Biochemist: A leucine sits between a glutamate and an arginine on one strand of our target, a bacterial VOC family protein. The target reads: MSNAWKPKGYSSVSPYLVVPSAERAIHFLQEAFDANELRRFYRPDGSIMHVELQIEDTVVMLGEATPAWSATVAQLHLYVEDVKSAYQRAVHAGGKSIMEPTRKEGDPDRRAGVKDPAGNTWWIATQEESS

The starting antibody Fv, numbered sequentially along each chain, is: VH: EVQLVESGGGLVQPGGSLRLSCAASGFTFSEHWMSWVRQAPGKGPEWVANISRSGRKKHYVDSVKGRFTISRDNAKNSLYLQMNSLRAEDTAVYYCARRAKGLPIFDYWGQGTLVTVSS VL: DIQMTQSPSSLSASVGDRVTVTCRASEFTRGAFNWYQQKPGKAPKVLIYAADRLQSGVPSRFSGSGSGTDFTLTISSLQPEDFATYYCQQIPLNIATFGQGTKLEIK

The two are predicted to dock like this:
């Protein structure tokens, strides 16, 4: 059958987001973070039961909430090559700014904060100093 | 109807350069990841490179890293492959291929453009 | 570093025959396992996606099966237009890998 217990390219722990509108969440991730949709499964009523999106080296999973499977909110941290660009794209894609890209004294990272349309907080960073 | 039309192939000497183009029509080009896939004479297809919807993410097969650059211009519905330091083993028909939305398949391909690298 | 190994590399068969082509991936991934058909002078065309799902417009005589690392394409009753080269493919996380091909020839 398989000679591995975990599929290649998946982290051992993956974010799983339960959101009010899966289509809206997918669109946001694609526009803001260049998410690549890998695979998608629907419920009989046509809503999205499960979808997987790759952002950088990580697979993010999500599903559309139901009365029995309530939406929740998370805080996520994302490293990107250019936090200023990713922040602008996230805001243009419908995210609400929490913190503009800022480099605090003593912090090697420039970091921004954006709340997505589902209410999740994305802390977006670029490491600018490695020592 | 979905169309992908490649151009820019030809005969080039080893060490030379070529720039391939792919004109897309009949779909929303900016919503699709795009790829170049090549096929050497008598061989199976080999994926060469892909590019994200925005053009910000690019991936390459190891044999072309540092020599080939994929790019796109969404305003012109065009995909490009800049090929530098060409080698005989790069000889192939080069296809422009569209990644389907929601499915991990190449659902539309162009007719291909032939690149021959020979002295 | 996923390698796709097809068997057989070539096959002779008659119209009406049942034909089976196999493909083995060197590693398990959750990427879809797809089958493509290519006729001379043409680009490949997808037949089967997600191991066992027919692409729109593909005749029902084609079927796919398999899981993990071992996959099979079956043509239940070979037709004259089915003589072509068949390729398996996997796309794990933006990297596509194709098999070497199985050439199906008329006997």
């Amino acid at each position: 059958m398989s000679n591995a217990w975990k599929p290649k390219g998946y982290s051992s722990v993956s974010p799983y987001l339960v959101v009010p509108s899966a289509e809206r969440a997918i669109h946001f991730l694609q526009e803001a973070f260049d998410a690549n949709e890998l695979r998608r499964f629907y419920r009989p009523d046509g809503s999205i039961m499960h979808v997987e999106l790759q952002i950088e080296d990580t697979v993010v999973m999500l599903g559309e909430a139901t009365p029995a499977w309530s939406a929740t909110v998370a805080q996520l941290h994302l490293y990107v090559e250019d936090v200023k660009s990713a922040y602008q794209r996230a805001v243009h894609a419908g995210g609400k700014s929490i913190m503009e890209p800022t480099r605090k004294e003593g912090d090697p990272d420039r970091r921004a904060g954006v709340k997505d349309p589902a209410g999740n907080t994305w802390w977006i960073a670029t490491q600018e100093e490695s020592s | 109807e979905v169309q992908l039309v490649e151009s820019g192939g030809g005969l080039v000497q080893p060490g030379g350069s070529l720039r391939l183009s792919c004109a897309a029509s009949g779909f929303t080009f900016s919503e699709h990841w795009m790829s170049w896939v090549r096929q050497a004479p008598g061989k199976g297809p080999e994926w060469v490179a892909n590019i994200s919807r925005s053009g910000r993410k690019k991936h390459y097969v190891d044999s072309v890293k540092g020599r080939f650059t994929i790019s796109r211009d969404n305003a012109k519905n065009s995909l490009y492959l800049q090929m530098n330091s060409l080698r005989a083993e790069d000889t192939a028909v080069y296809y422009c291929a569209r990644r389907a939305k929601g499915l991990p398949i190449f659902d539309y391909w162009g007719q291909g453009t032939l690149v021959t690298v020979s002295s | 570093d996923i390698q796709m190994t097809q068997s057989p590399s070539s096959l002779s068969a008659s119209v009406g025959d049942r034909v089976t082509v196999t493909c083995r991936a060197s590693e398990f991934t959750r990427g879809a396992f797809n089958w493509y058909q290519q006729k001379p002078g043409k680009a490949p065309k997808v037949l089967i996606y997600a191991a066992d799902r027919l692409q729109s417009g593909v005749p029902s005589r084609f079927s796919g099966s398999g899981s993990g690392t071992d996959f099979t394409l079956t043509i239940s009753s070979l037709q004259p237009e089915d003589f072509a080269t068949y390729y398996c493919q996997q796309i794990p996380l933006n990297i596509a890998t194709f098999g070497q091909g199985t050439k199906l020839e008329i006997k």

Structural biologist: That is target Leu38, touched by light-chain Leu93, while heavy-chain CDR-H2 reaches the acidic Glu31, Asp34 and Glu56. However plausible, all structures and binding effects here are computed, not measured. Our template is the best design so far.

Biochemist: Is heavy-chain Ser52Lys/Ser54Tyr a stronger binder than the starting template?

Structural biologist: No, it is predicted to be equivalent. The pose shifts: Lys52 forms a salt bridge with target Glu56, and Tyr54 trades serine's hydrogen bond to Asp34 for bonds to Ser85 and Arg89. Heavy-chain Arg53 leaves target Gln30 and Glu31 for Asp34, so gains and losses may cancel. The template stays.

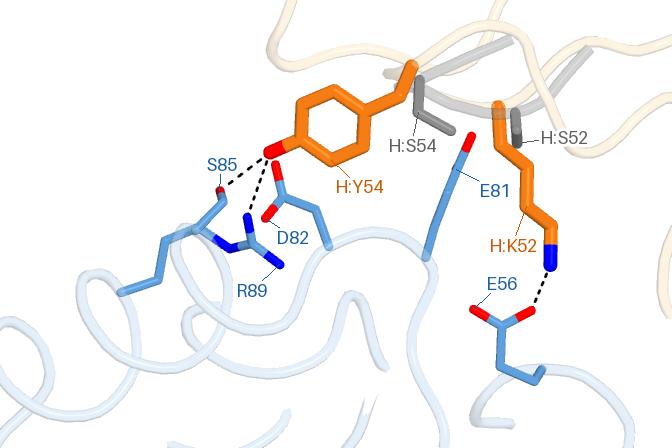
Heavy-chain Ser52Lys/Ser54Tyr by target Glu56, Ser85 and Arg89, with the old binder overlaid on the new pose (old side chains gray, new orange, target blue). These views use one predicted model apiece and draw its polar contacts as dashes; a bond that most other predictions lack is treated as absent in the text.

Biochemist: Does heavy-chain Lys57Ala with light-chain Arg30Lys improve affinity?

Structural biologist: No, predicted affinity is far poorer, with no reliable pose. Alanine cannot keep Lys57's salt bridge to target Glu56, and lysine may not reproduce Arg30's packing against Pro7, Tyr10 and Arg39.

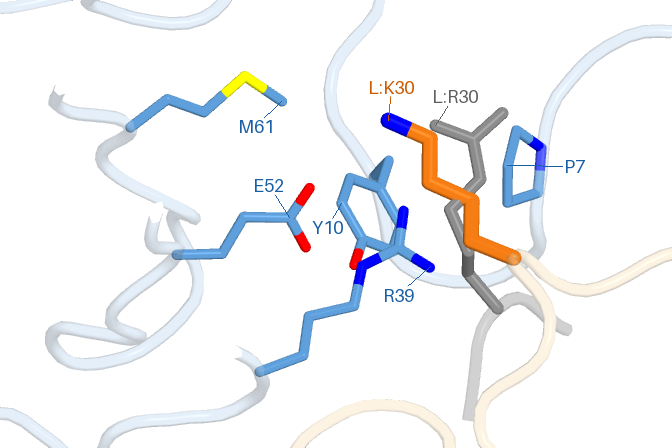
Light-chain Arg30Lys near target Pro7, Tyr10 and Arg39.

Biochemist: Where does heavy-chain Arg53Leu/Arg99Tyr land?

Structural biologist: Below the template, as modelled. Leu53 still touches target Gln30 but loses the hydrogen bond to it and the salt bridge to Glu31, a likely cost. Arg99 only grazed the target, and Tyr99 finds no lasting contact.

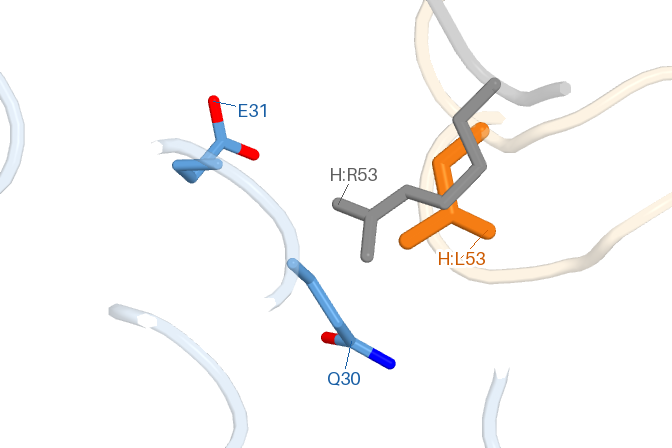
Heavy-chain Arg53Leu beside target Gln30 and Glu31.

Biochemist: Is heavy-chain Gly102Lys with light-chain Leu93Trp stronger?

Structural biologist: No, it is predicted to be weaker. Trp93 extends leucine's contacts with target Gly9, Leu38 and Gln54 to Lys8, Tyr10 and Val59. But Lys102, in CDR-H3, puts a positive charge against target Arg40. That repulsion, or tryptophan's bulk, may outweigh the added packing.

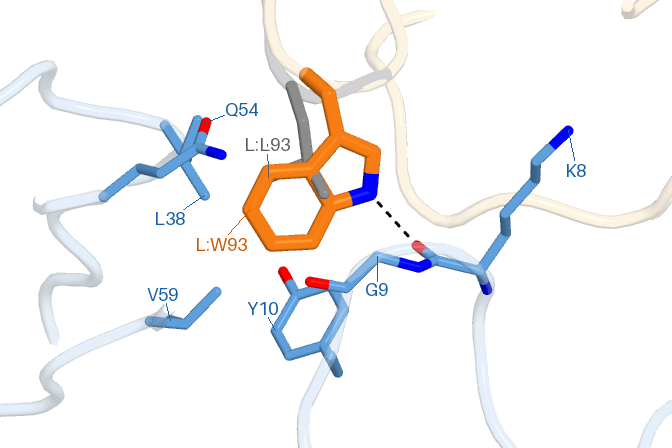
Light-chain Leu93Trp among target Gly9, Tyr10, Leu38 and Val59.

Biochemist: Does light-chain Arg30Met/Asn94His give better affinity?

Structural biologist: No, much poorer in the prediction, and the pose is uncertain. Methionine removes a positive charge near target Arg39, but also arginine's flat guanidinium group. Histidine may not match Asn94's hydrogen bonds to target Asn36 and Gln54.

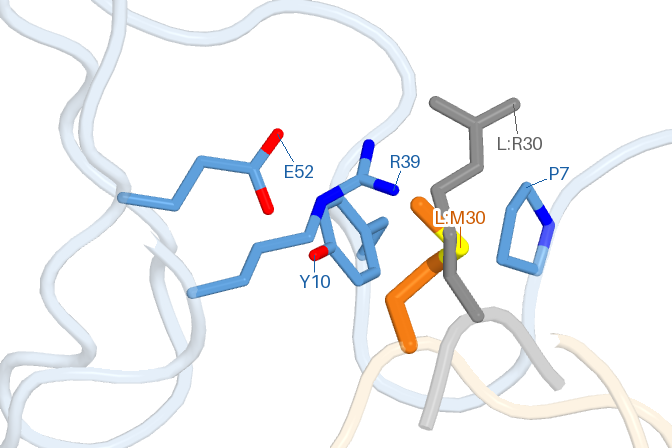
Light-chain Arg30Met near target Pro7, Tyr10 and Arg39.

Biochemist: Where does light-chain Asp52Ser/Leu93Asn fall?

Structural biologist: Far below the template, with no dependable modelled pose. Asp52 had no stable contact, so I suspect Asn93, a polar amide replacing a hydrophobic side chain against target Leu38.

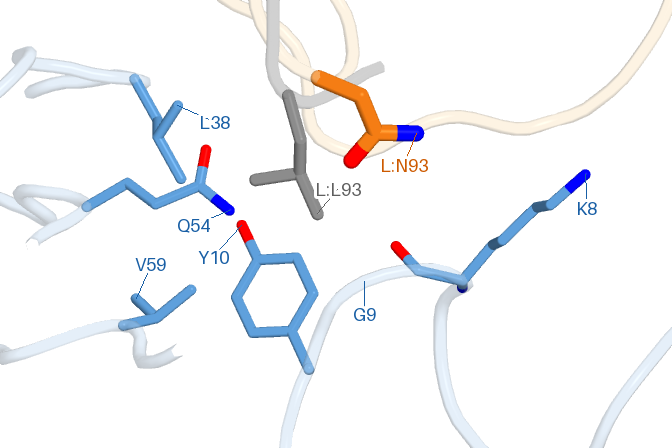
Light-chain Leu93Asn near target Gly9, Leu38 and Gln54.

Biochemist: Does light-chain Leu93Tyr/Asn94Asp bind more strongly?

Structural biologist: No, it is expected to be much weaker, and no pose is convincing. Tyrosine brings a hydroxyl to leucine's site, while aspartate replaces the amide that bonded to target Asn36 and Gln54 with a negative charge. Either could be responsible.

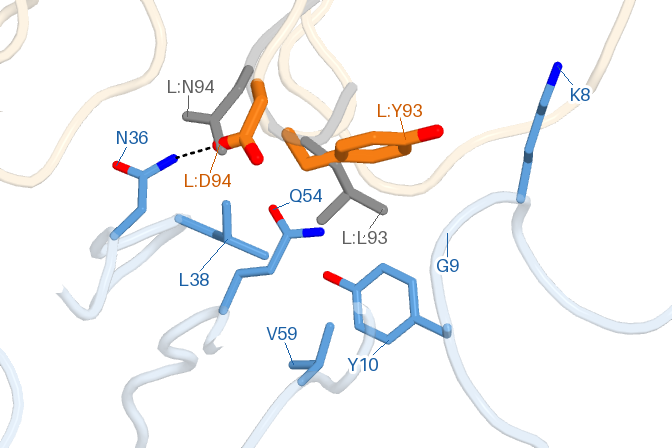
Light-chain Leu93Tyr/Asn94Asp near target Asn36, Leu38 and Gln54.

Biochemist: Does affinity rise with heavy-chain Pro104Lys and light-chain Leu93Gly?

Structural biologist: No, computed affinity drops sharply, and placement is uncertain. Glycine has no side chain to cover target Leu38, and lysine adds a charge where Pro104 brushed that same leucine.

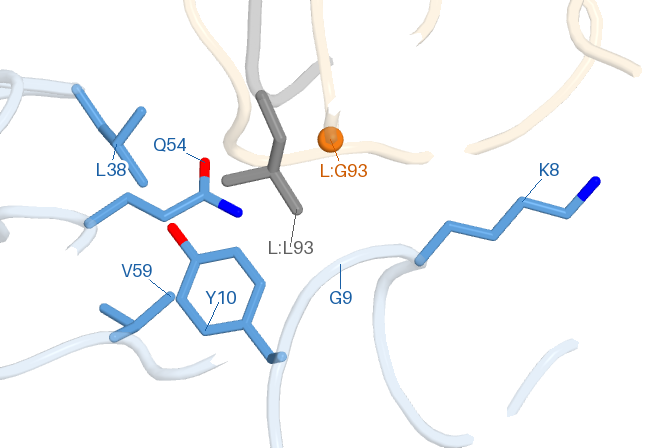
Light-chain Leu93Gly near target Gly9, Leu38 and Gln54.

Biochemist: Where does heavy-chain Arg56Tyr with light-chain Arg30Tyr land?

Structural biologist: Far below the template in the prediction, without a trustworthy pose. Tyr56 cannot keep arginine's salt bridge to target Asp34, and a rigid ring may fit poorly where Arg30 lay against Pro7 and Tyr10.

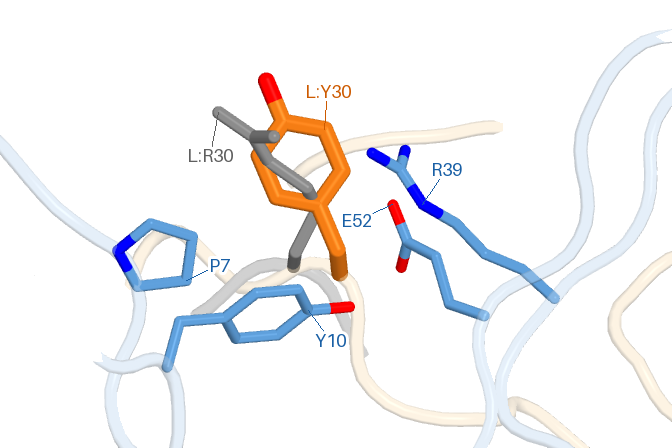
Light-chain Arg30Tyr near target Pro7, Tyr10 and Arg39.

Biochemist: Is heavy-chain Arg56Lys with light-chain Arg30Ser a stronger binder?

Structural biologist: No, it is predicted to be far weaker, again with an unsettled pose. Lys56 keeps the charge that paired with target Asp34, whereas serine is probably too short for Arg30's packing. That points to Ser30 without isolating it.

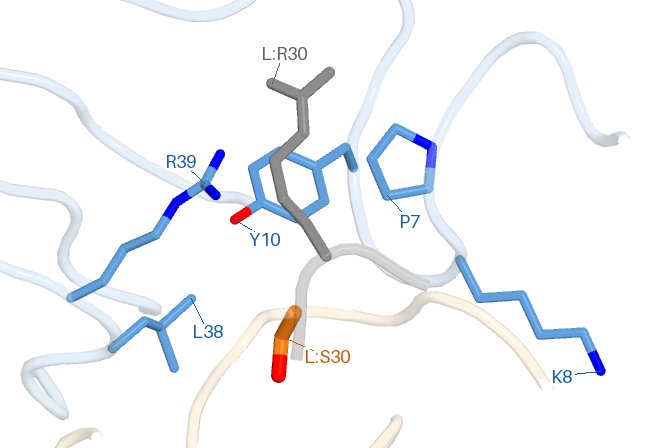
Light-chain Arg30Ser near target Pro7, Tyr10 and Arg39.

Biochemist: Does heavy-chain Pro104Gln with light-chain Leu93Phe improve affinity?

Structural biologist: Yes, predicted affinity is better. Phe93 keeps leucine's contacts and adds target Tyr10 and Val59, while Gln104 rests against Leu38, which proline only skimmed. Together they seem to cover this hydrophobic patch more fully. This mutant becomes the template.

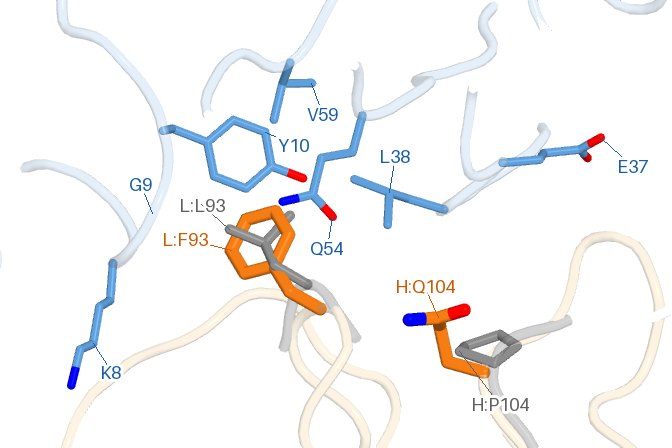
Light-chain Leu93Phe and heavy-chain Pro104Gln around target Tyr10, Leu38 and Val59.

Biochemist: Where does light-chain Arg30Tyr/Asn94Gln stand against that template?

Structural biologist: Far below it, with no credible computed pose. Arg30's packing on target Pro7 and Tyr10 is again at stake, and the longer glutamine may misplace the amide that bonded to Asn36.

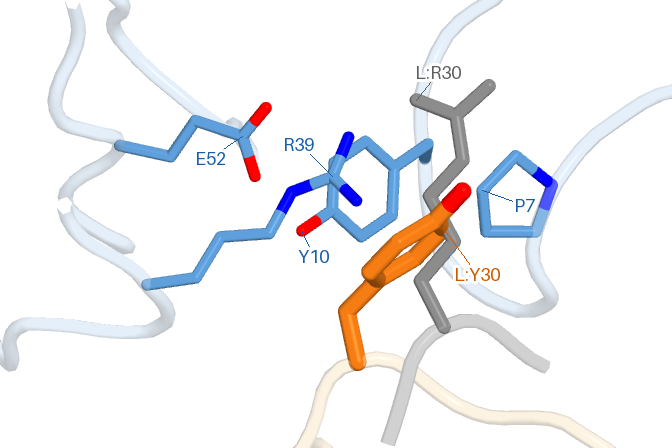
Light-chain Arg30Tyr beside target Pro7, Tyr10 and Arg39.

Biochemist: Is light-chain Phe93Tyr/Asn94Arg stronger?

Structural biologist: No, it is expected to be much weaker, and its placement is unresolved. Tyrosine adds a hydroxyl to the ring packed against target Leu38 and Val59, and arginine may be too large for asparagine's place beside Asn36.

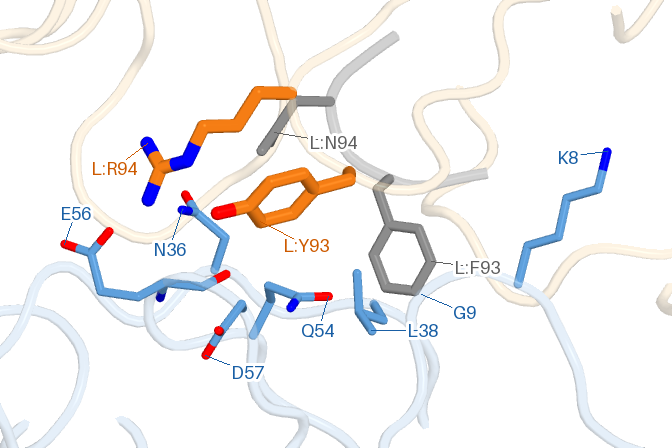
Light-chain Phe93Tyr/Asn94Arg near target Asn36, Leu38 and Gln54.

Biochemist: Does heavy-chain Ser54Arg with light-chain Phe93Tyr give better affinity?

Structural biologist: No, predicted affinity is far poorer, with no reliable pose. Arginine replaces Ser54, which bonded to target Asp34, in an already positive loop. Every Tyr93 mutant has fared badly, suggesting the hydroxyl fits poorly, though each carries another swap.

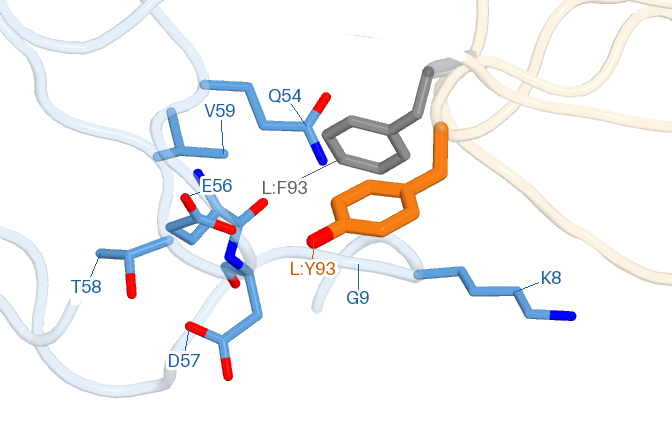
Light-chain Phe93Tyr overlaid on the template's pose, near target Gly9, Gln54 and Val59.

Biochemist: Where does heavy-chain Arg53Thr with light-chain Asn94Tyr land?

Structural biologist: Below the template, as modelled. Thr53 loses arginine's hold on target Gln30 and Glu31. Tyr94 lies against Asn36 and Gln54 but gives up the hydrogen bond to Asn36.

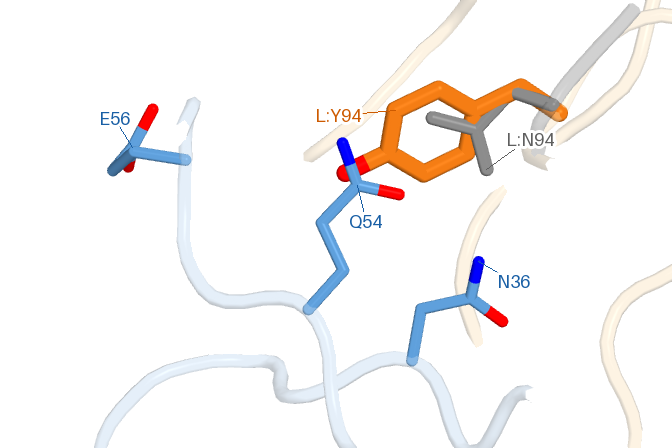
Light-chain Asn94Tyr beside target Asn36 and Gln54.

Biochemist: Is heavy-chain Ser54Gly with light-chain Asn94Thr a stronger binder?

Structural biologist: Yes, it is predicted to be stronger. Gly54 loses the hydrogen bond to target Asp34, and Thr94 only grazes Asn36, but the backbone of light-chain Phe93 now bonds to Asn36. Light-chain Arg30's charge also no longer lies close to target Arg39. Smaller side chains may let the loops settle, though the contacts explain this only partly. This becomes the template.

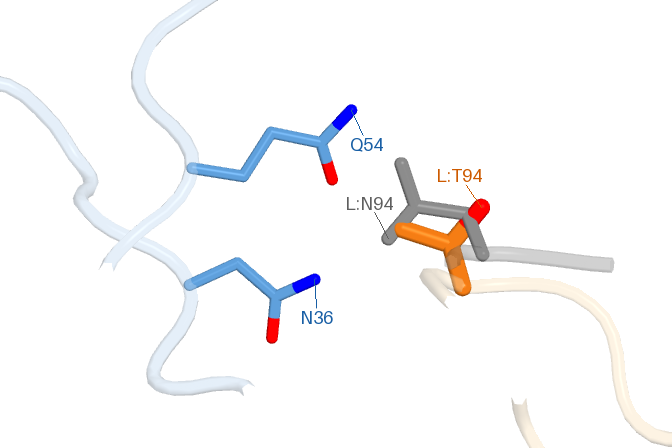
Light-chain Asn94Thr beside target Asn36 and Gln54.

Biochemist: Does heavy-chain Gln104Leu with light-chain Phe93Leu raise affinity?

Structural biologist: No, computed affinity is far poorer. Leu104 still touches target Leu38, but Leu93 loses Tyr10 and the backbone bond to Asn36, and light-chain Arg30's charge returns toward target Arg39. The ring probably matters, although Leu104 may share the blame.

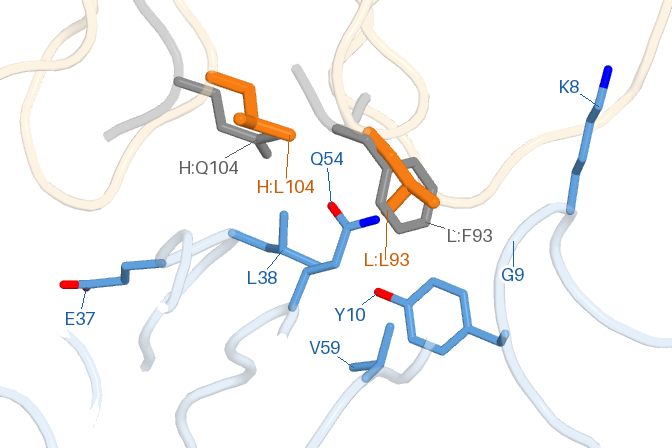
Light-chain Phe93Leu and heavy-chain Gln104Leu around target Tyr10 and Leu38.

Biochemist: Which design is best overall?

Structural biologist: The one carrying heavy-chain Ser54Gly/Pro104Gln and light-chain Leu93Phe/Asn94Thr, predicted to bind far better than the start, with a confidently modelled interface: VH: EVQLVESGGGLVQPGGSLRLSCAASGFTFSEHWMSWVRQAPGKGPEWVANISRGGRKKHYVDSVKGRFTISRDNAKNSLYLQMNSLRAEDTAVYYCARRAKGLQIFDYWGQGTLVTVSS VL: DIQMTQSPSSLSASVGDRVTVTCRASEFTRGAFNWYQQKPGKAPKVLIYAADRLQSGVPSRFSGSGSGTDFTLTISSLQPEDFATYYCQQIPFTIATFGQGTKLEIK

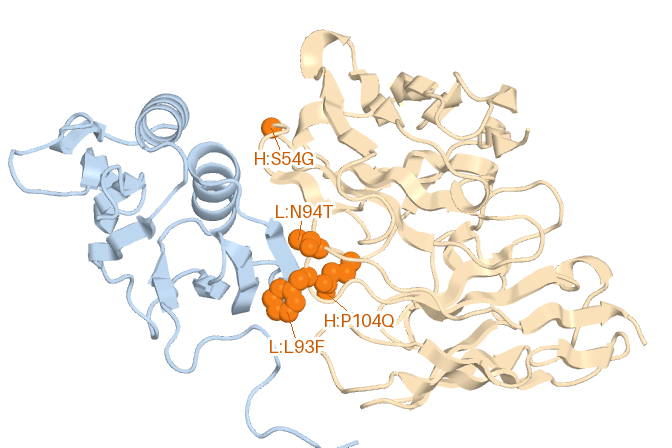
The final complex, with the target pale blue, the binder pale orange and changed side chains as orange spheres.

Biochemist: So what does this target want?

Structural biologist: The predictions favor phenylalanine at light-chain 93, against target Gly9, Tyr10, Leu38 and Gln54, with glutamine at heavy-chain 104 alongside. They favor small residues at light-chain 94 and heavy-chain 54. Heavy-chain Arg53, Arg56 and Lys57 supply positive charges for target Glu31, Asp34 and Glu56, while heavy-chain Trp33 and Arg99 meet Asn36. Light-chain Glu27 pairs with target Lys8, and light-chain Arg30 covers Pro7 and Tyr10.

The predictions disfavor replacing Arg30, stripping CDR-H2's positive charges, small or polar residues at light-chain 93, bulky or charged ones at 94, and lysine facing target Arg40. Since every swap comes paired, each preference remains an inference.